The target is a SnoaL-like domain-containing protein from Pseudomonadota.

Target sequence: MDKEEIRKIFSLLLVDHNPEEFFKYCTDDVKFILHPKHVAAGIYDKKSIFNLFEHLAKSFPHWSETIEKIYHDKEERIFITVSRGKSSTIQDLWDVHFLYYNEKNKIYRIEERIDTLHLAEGNIGPRI

Starting binder: MTYEEKDEELDRLFRKLLRKASEDEEDGPFSTKMFKEFDKLWDKFDDGDLTEEDLEKFSKKIR

A model of the two together, with the target as the first chain:
Amino acid sequence: MDKEEIRKIFSLLLVDHNPEEFFKYCTDDVKFILHPKHVAAGIYDKKSIFNLFEHLAKSFPHWSETIEKIYHDKEERIFITVSRGKSSTIQDLWDVHFLYYNEKNKIYRIEERIDTLHLAEGNIGPRI
Amino acid sequence: MTYEEKDEELDRLFRKLLRKASEDEEDGPFSTKMFKEFDKLWDKFDDGDLTEEDLEKFSKKIR
Repeated sequence: MDKEEIRKIFSLLLVDHNPEEFFKYCTDDVKFILHPKHVAAGIYDKKSIFNLFEHLAKSFPHWSETIEKIYHDKEERIFITVSRGKSSTIQDLWDVHFLYYNEKNKIYRIEERIDTLHLAEGNIGPRI
Repeated sequence: MTYEEKDEELDRLFRKLLRKASEDEEDGPFSTKMFKEFDKLWDKFDDGDLTEEDLEKFSKKIR
């Protein structure tokens, strides 16, 4: 798997807001990890992350992200994406994802590290 | 350092790392390594194990 392929795949989620299509490139048990500084911190599976996306859309109206840089650790099979996000209520928010894939080129783990100052002001809380 | 001071320093270092990485090529193994190391610093912070020395060592690597 190369950088241009992962850009297209991850854009299904970040740009097209199409998690069902994105999940076709993931393992069945894929996990999303939102790290503890995030107001919605936790470990999510396909179903629970889908529910979180619905709640996030209310907190960040018209959210969009542009992937600006991609780094690739081929030995550990990790892509690191650096993106810039904005919404109606947030101007310029840096968002970093670590995408782990297996030897079959399926994504099995996604970790998010985000600038939480603006996110906390967006009133995102646990909704499960 | 207090919990809040460590939190603010991590945020400052994160933004500095983002600026430095923007100057790197996309296949930059240095930037890849630094993001992985920063991720570990954040894990230490969450576990209550992050020290001022950890922060100083990382800061020197991204000068």

All structures here are computed models of the binder with its target, and every binding outcome is a prediction drawn from them, not a measurement.

## Variant 1: positions 14 and 36

Two replacements in the binder, F14->W and K36->N, together score below the starting design, which remains the template. In that design, F14 on the first helix rests against the target's strand residue V96, and K36 on the second helix forms salt bridges with the target's D73 and E76. The variant cannot be placed reliably on the target. Tryptophan may be too bulky, and asparagine gives up the positive charge, but the two effects cannot be separated.

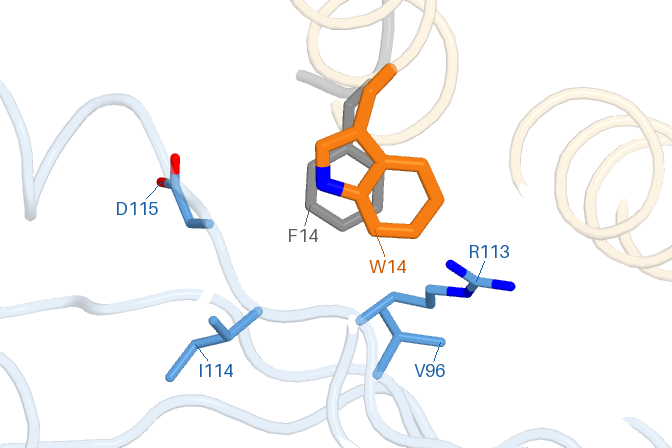
F14->W near the target's V96, R113, I114 and D115, with the old side chain in gray, the new one in orange and target residues in blue. These views use one predicted model apiece and draw its polar contacts as dashes; the description keeps to bonds found in a majority of the models.

## Variant 2: position 43

D43->W is predicted to improve binding and becomes the template. The aspartate, on the second helix, paired with the target's R113, whereas the tryptophan lies against the target's I33 and H35. Elsewhere, binder T32 gains contact with the target's Y71, and binder D39 loses a backbone hydrogen bond with R113. Covering this patch with a broad aromatic ring appears to be worth more than the salt bridge.

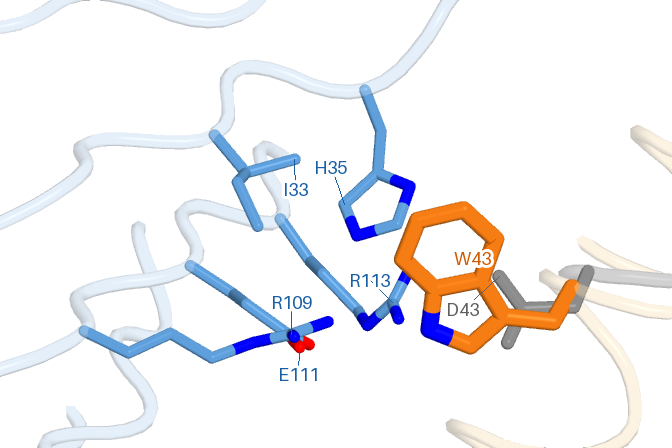
D43->W beside the target's I33, H35, R109, E111 and R113.

## Variant 3: position 27

With D27->Q, predicted binding is reduced. D27 sits in the loop between the binder's first two helices and forms a salt bridge with the target's K3. Glutamine is longer and neutral, and the model no longer settles on a clear binding mode. The charge pair may help anchor the loop.

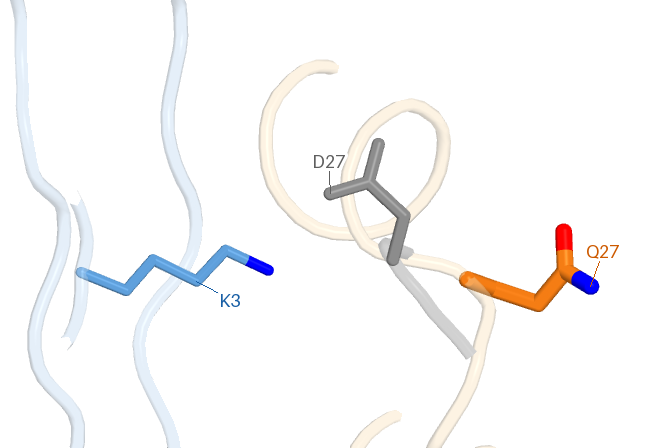
D27->Q near the target's K3, with the variant laid onto the earlier design's pose.

## Variant 4: position 21

A21->F ranks far worse than the template. The alanine, late in the first helix, makes backbone hydrogen bonds with the target's K69 and Y71, so the chains approach closely here. The variant has no dependable placement, which suggests that a phenyl ring cannot fit without pushing them apart.

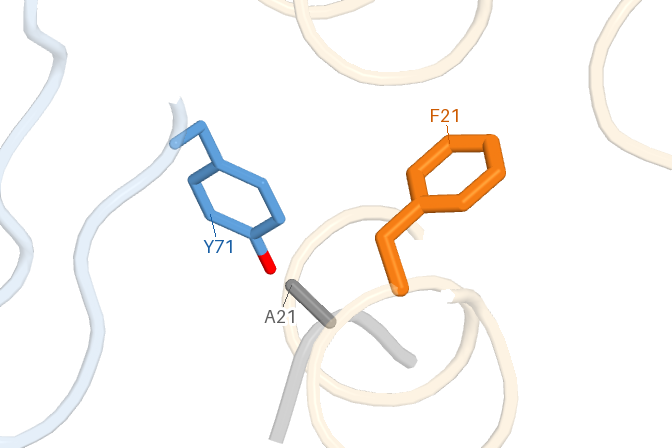
A21->F next to the target's Y71.

## Variant 5: position 43

Replacing the tryptophan, W43->S, is predicted to impair binding. Serine is too small to cover the target's I33 and H35, and it lacks the charge with which the original aspartate engaged R113. The modeled complex becomes uncertain, consistent with the ring providing useful packing.

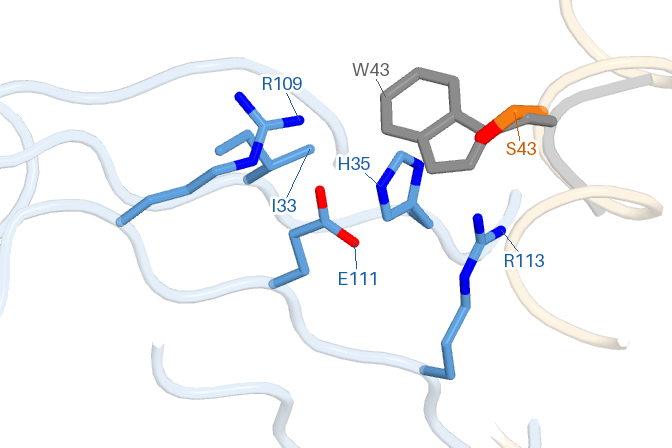
W43->S with the target's I33, H35, R109, E111 and R113.

## Variant 6: positions 11 and 36

The pair D11->E and K36->G scores below the template. On the first helix, D11 forms a salt bridge with the target's K37, hydrogen-bonds to T116 and touches L117. The glutamate keeps only the T116 bond and comes close to the target's like-charged D115. Glycine at 36 loses the salt bridges to the target's D73 and E76 and may also loosen the helix. New contacts from binder L18, D27 and D39 evidently do not compensate, and this variant alone cannot tell us which replacement costs more.

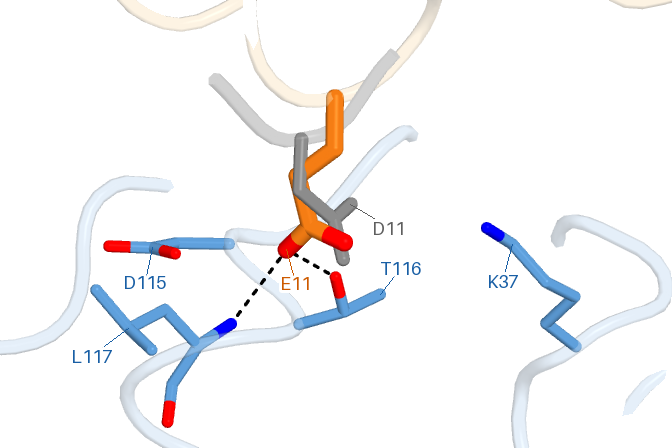
D11->E among the target's K37, D115, T116 and L117.

## Variant 7: position 15

R15->N is predicted to diminish binding. From the first helix, the arginine forms salt bridges with the target's D115 and E121, lies along L117 and hydrogen-bonds to H118. Asparagine manages only a hydrogen bond to D115. This acidic patch seems to need both the reach and the positive charge of arginine.

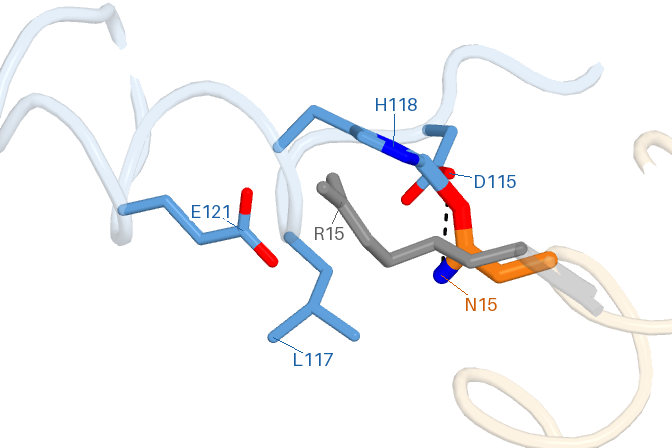
R15->N facing the target's D115, L117, H118 and E121.

## Variant 8: positions 15 and 43

Combining R15->L with W43->E ranks far worse, and the binder's position on the target becomes doubtful. Leucine cannot reproduce the arginine's bonds to the target's D115, H118 and E121. Glutamate removes the ring from the target's I33 and H35 and may bring negative charge near E111. Both positions have already proved sensitive on their own, so both replacements plausibly contribute.

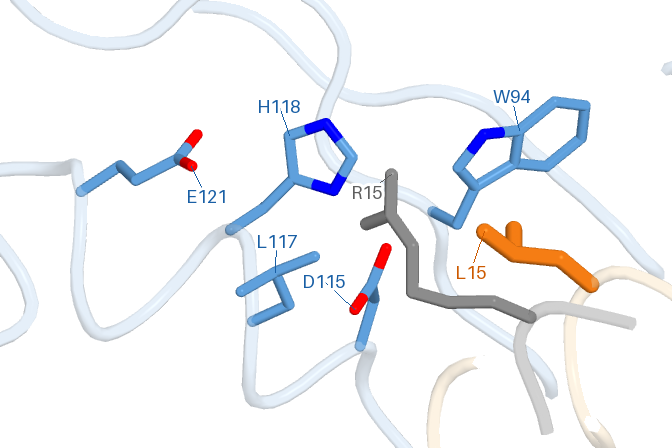
R15->L near the target's W94, D115, L117, H118 and E121.

## Variant 9: position 25

E25->D leaves predicted binding unchanged, and the template is kept. This loop glutamate only grazes the target's K69, and the aspartate brushes K69 and Y71 just as lightly. Binder E26 gains a backbone hydrogen bond with the target's K3, while binder A21 loses one with K69. Shortening the side chain seems harmless here when the charge is retained.

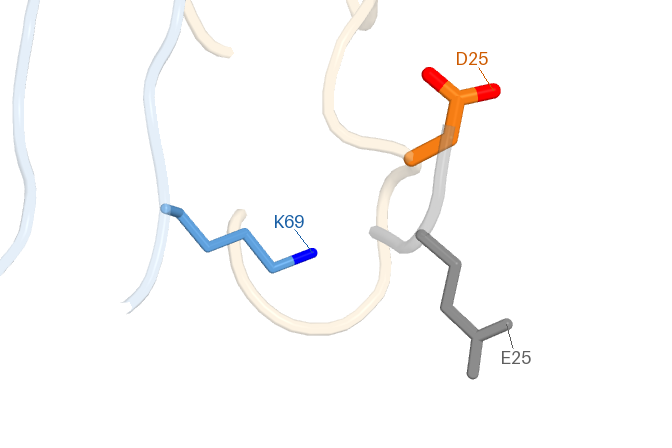
E25->D beside the target's K69.

## Variant 10: position 11

On its own, D11->E scores about level with the template and is not carried forward. This time the glutamate preserves both the salt bridge to the target's K37 and the hydrogen bond to T116, though it loses the contact with L117. Since the longer acid is tolerated, the decline in variant 6 points to K36->G, either alone or in combination with it.

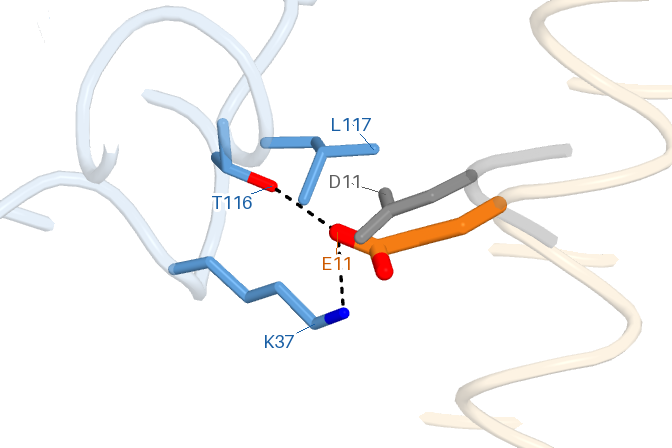
D11->E with the target's K37, T116 and L117.

## Variant 11: position 25

Predicted binding is reduced by E25->M, and no trustworthy arrangement of the complex emerges. The glutamate's faint contact with the target's K69 does not explain this. Given that aspartate is tolerated, the loop may prefer an acidic, water-exposed residue to a hydrophobic one.

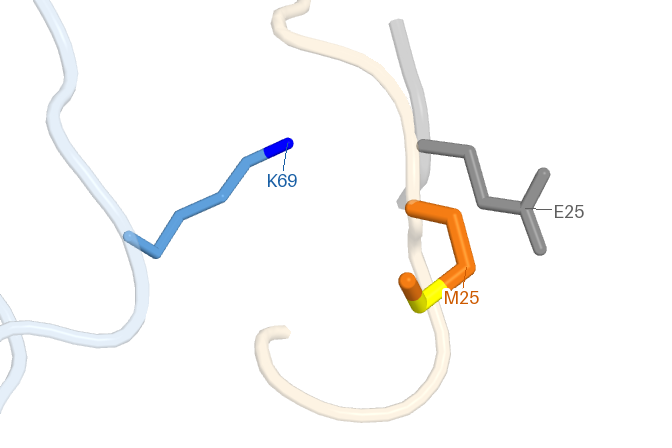
E25->M near the target's K69.

## Variant 12: position 21

A21->V ranks worse than the template. Valine keeps the backbone hydrogen bonds with the target's K69 and Y71 and adds side-chain contact with Y71, so the local contacts do not account for the decline. A beta-branched residue suits a helix less well than alanine and may crowd this close approach. Together with the phenylalanine result, this argues for a small residue.

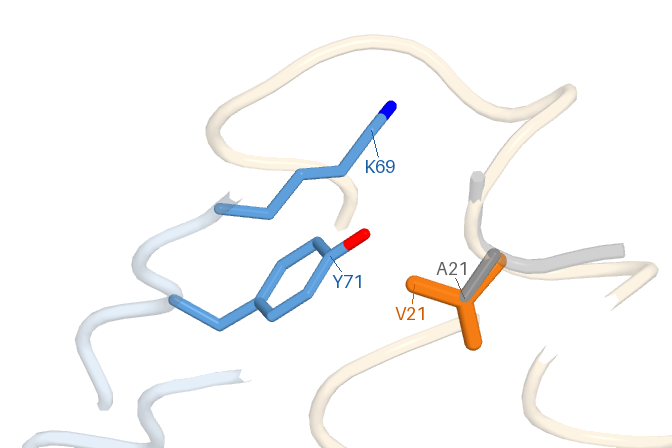
A21->V against the target's K69 and Y71.

## Variant 13: position 11

D11->F is predicted to impair binding, and the model is unsure where the binder sits. Phenylalanine can form neither the salt bridge with the target's K37 nor the side-chain hydrogen bond to T116, both of which aspartate and glutamate can supply. Despite the target's nearby L117, this site appears to want a polar group.

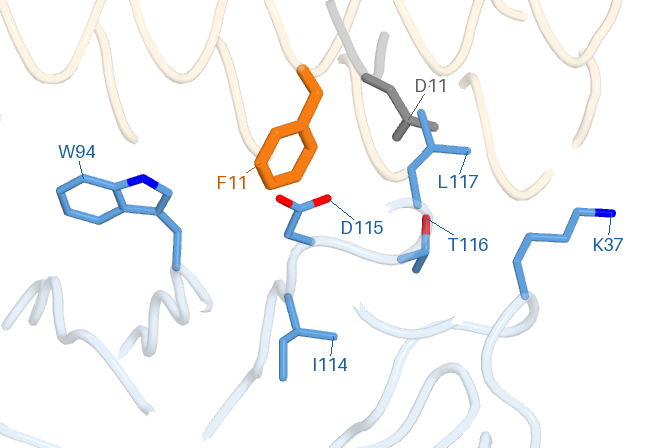
D11->F amid the target's K37, W94, I114, D115, T116 and L117.

## Variant 14: position 7

D7->G scores above the template and takes its place. The aspartate, early in the first helix, touched the target's K37 and formed a salt bridge with it, while glycine hardly reaches that residue. The contacts offer no explanation for the gain. Binder D11 also pairs with K37 in the previous template, so the second acid may have been redundant.

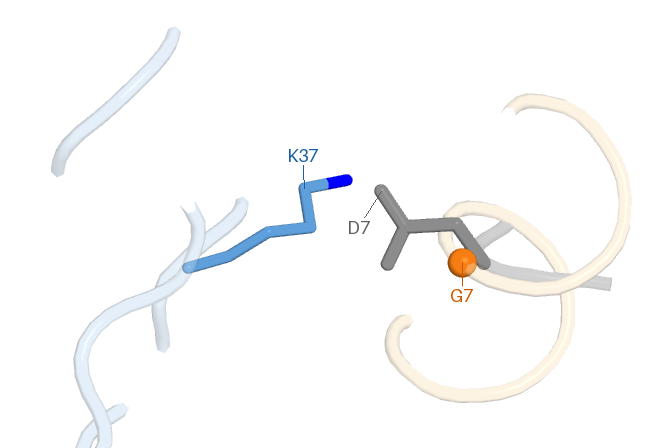
D7->G near the target's K37.

## Variant 15: positions 11 and 39

Together, D11->Q and D39->N are predicted to boost binding, and both are carried forward. Q11 trades the aspartate's bonds with the target's K37 and T116 for a hydrogen bond to D115, and stays against L117. On the second helix, D39 paired with the target's R113 but sat close to the negatively charged E111. N39 hydrogen-bonds to both and keeps its contact with the target's F98. Nearby, binder W43 now touches E111, and binder D46 forms a salt bridge with R113.

Each replacement turns an acid into an amide beside a target carboxylate, so relief of repulsion is a reasonable inference, although neither is tested alone.

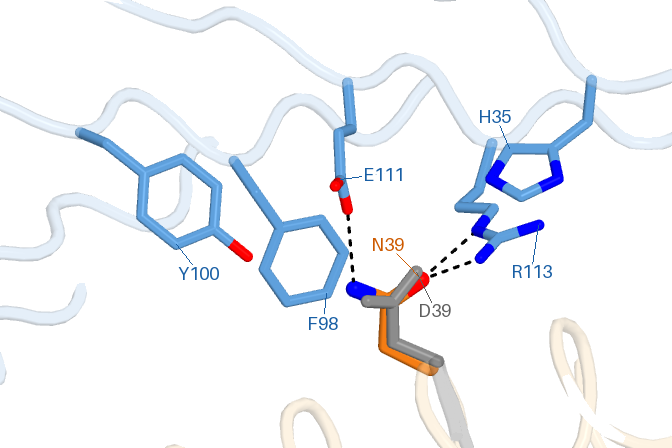
D39->N among the target's H35, F98, Y100, E111 and R113.

## Variant 16: positions 12 and 46

R12->Q with D46->E ranks better, giving a new template. On the first helix, R12 had no stable partner, whereas Q12 leans on the target's L117. On the second, E46 keeps the aspartate's contact with the target's P36 but gives up the hydrogen bond to H35 and the salt bridge to R113. Binder F38 now meets R113 and binder W42 meets P36, while binder Q11 loses its bond to D115 and L18 its contact with V82. The added packing may outweigh these losses, but the gain belongs to the pair.

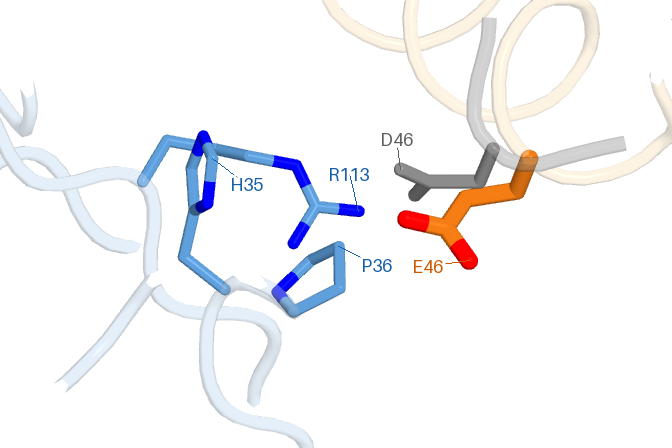
D46->E beside the target's H35, P36 and R113.

## Variant 17: positions 4 and 18

E4->D and L18->Q, both on the first helix, together score far below the template. Position 4 has no lasting contact with the target in either form. Q18 still lies against the target's W94, but puts a polar amide where leucine suited the hydrophobic surface around W94, V82 and V96. The second helix also loses contacts, from F38, W42 and W43 to the target's R113, P36 and E111 respectively, although hydrogen bonds appear elsewhere. L18->Q is the likelier cause, but it is not isolated.

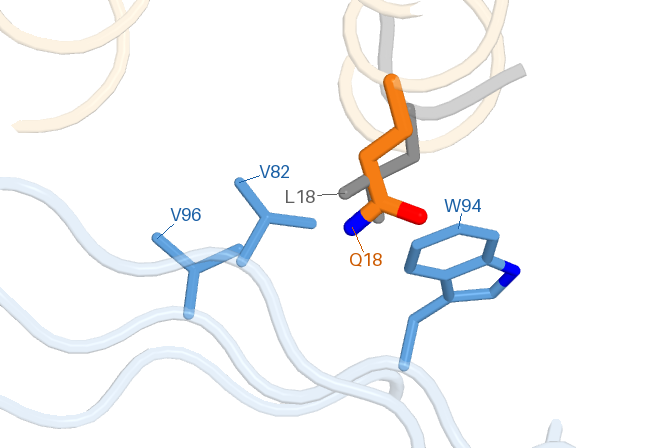
L18->Q by the target's V82, W94 and V96.

## Variant 18: position 24

With D24->S, predicted binding is improved, and the replacement is kept. Both residues make a backbone hydrogen bond with the target's K69, so the contacts do not reveal why. Serine may suit the loop's shape better, or ease repulsion within the binder's acidic stretch from E23 to D27.

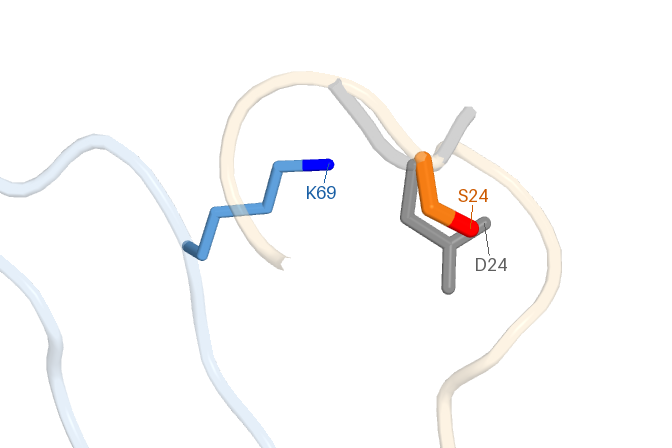
D24->S next to the target's K69.

## What the predictions favor

The best design overall is variant 18, which carries D7->G, D11->Q, R12->Q, D24->S, D39->N, D43->W and D46->E. It ranks far better than the start, and its interface is modeled with confidence.

Final binder: MTYEEKGEELQQLFRKLLRKASESEEDGPFSTKMFKEFNKLWWKFEDGDLTEEDLEKFSKKIR

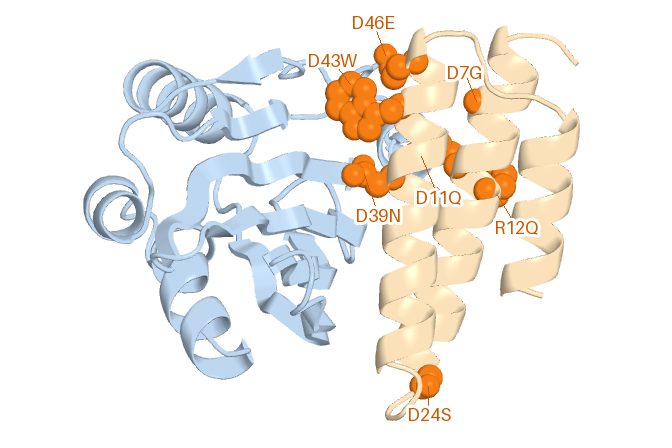
The whole final complex, with the target in pale blue, the binder in pale orange and the side chains that differ from the start as orange spheres.

The predictions favor a binder that covers the target's strands with hydrophobic side chains. Binder F35, never varied, spans the target's Y71, I80, V82, V96 and F98, flanked by binder F14 on V96 and L18 on W94. A large aromatic at binder position 43 covers the target's I33, with binder W42 alongside on H35, P36 and R113.

Around this core, the models favor long basic residues facing acidic patches: binder R15 for the target's D115 and E121, and binder K36 for D73 and E76. Neutral amides at binder positions 11 and 39, tested together, suit the polar sites near the target's T116 and between E111 and R113. Binder position 21 does best as alanine, and the loop does well with serine at 24 and acids at 25 and 27.

The changes to avoid, by these predictions, are bulk at binder position 21, hydrophobic residues at 11 or 25, a small side chain at 43, loss of charge at 15, 27 or 36, and probably a polar residue at 18. Not every salt bridge needs preserving, since those made by binder D7 and D43 are each given up with a gain in predicted binding.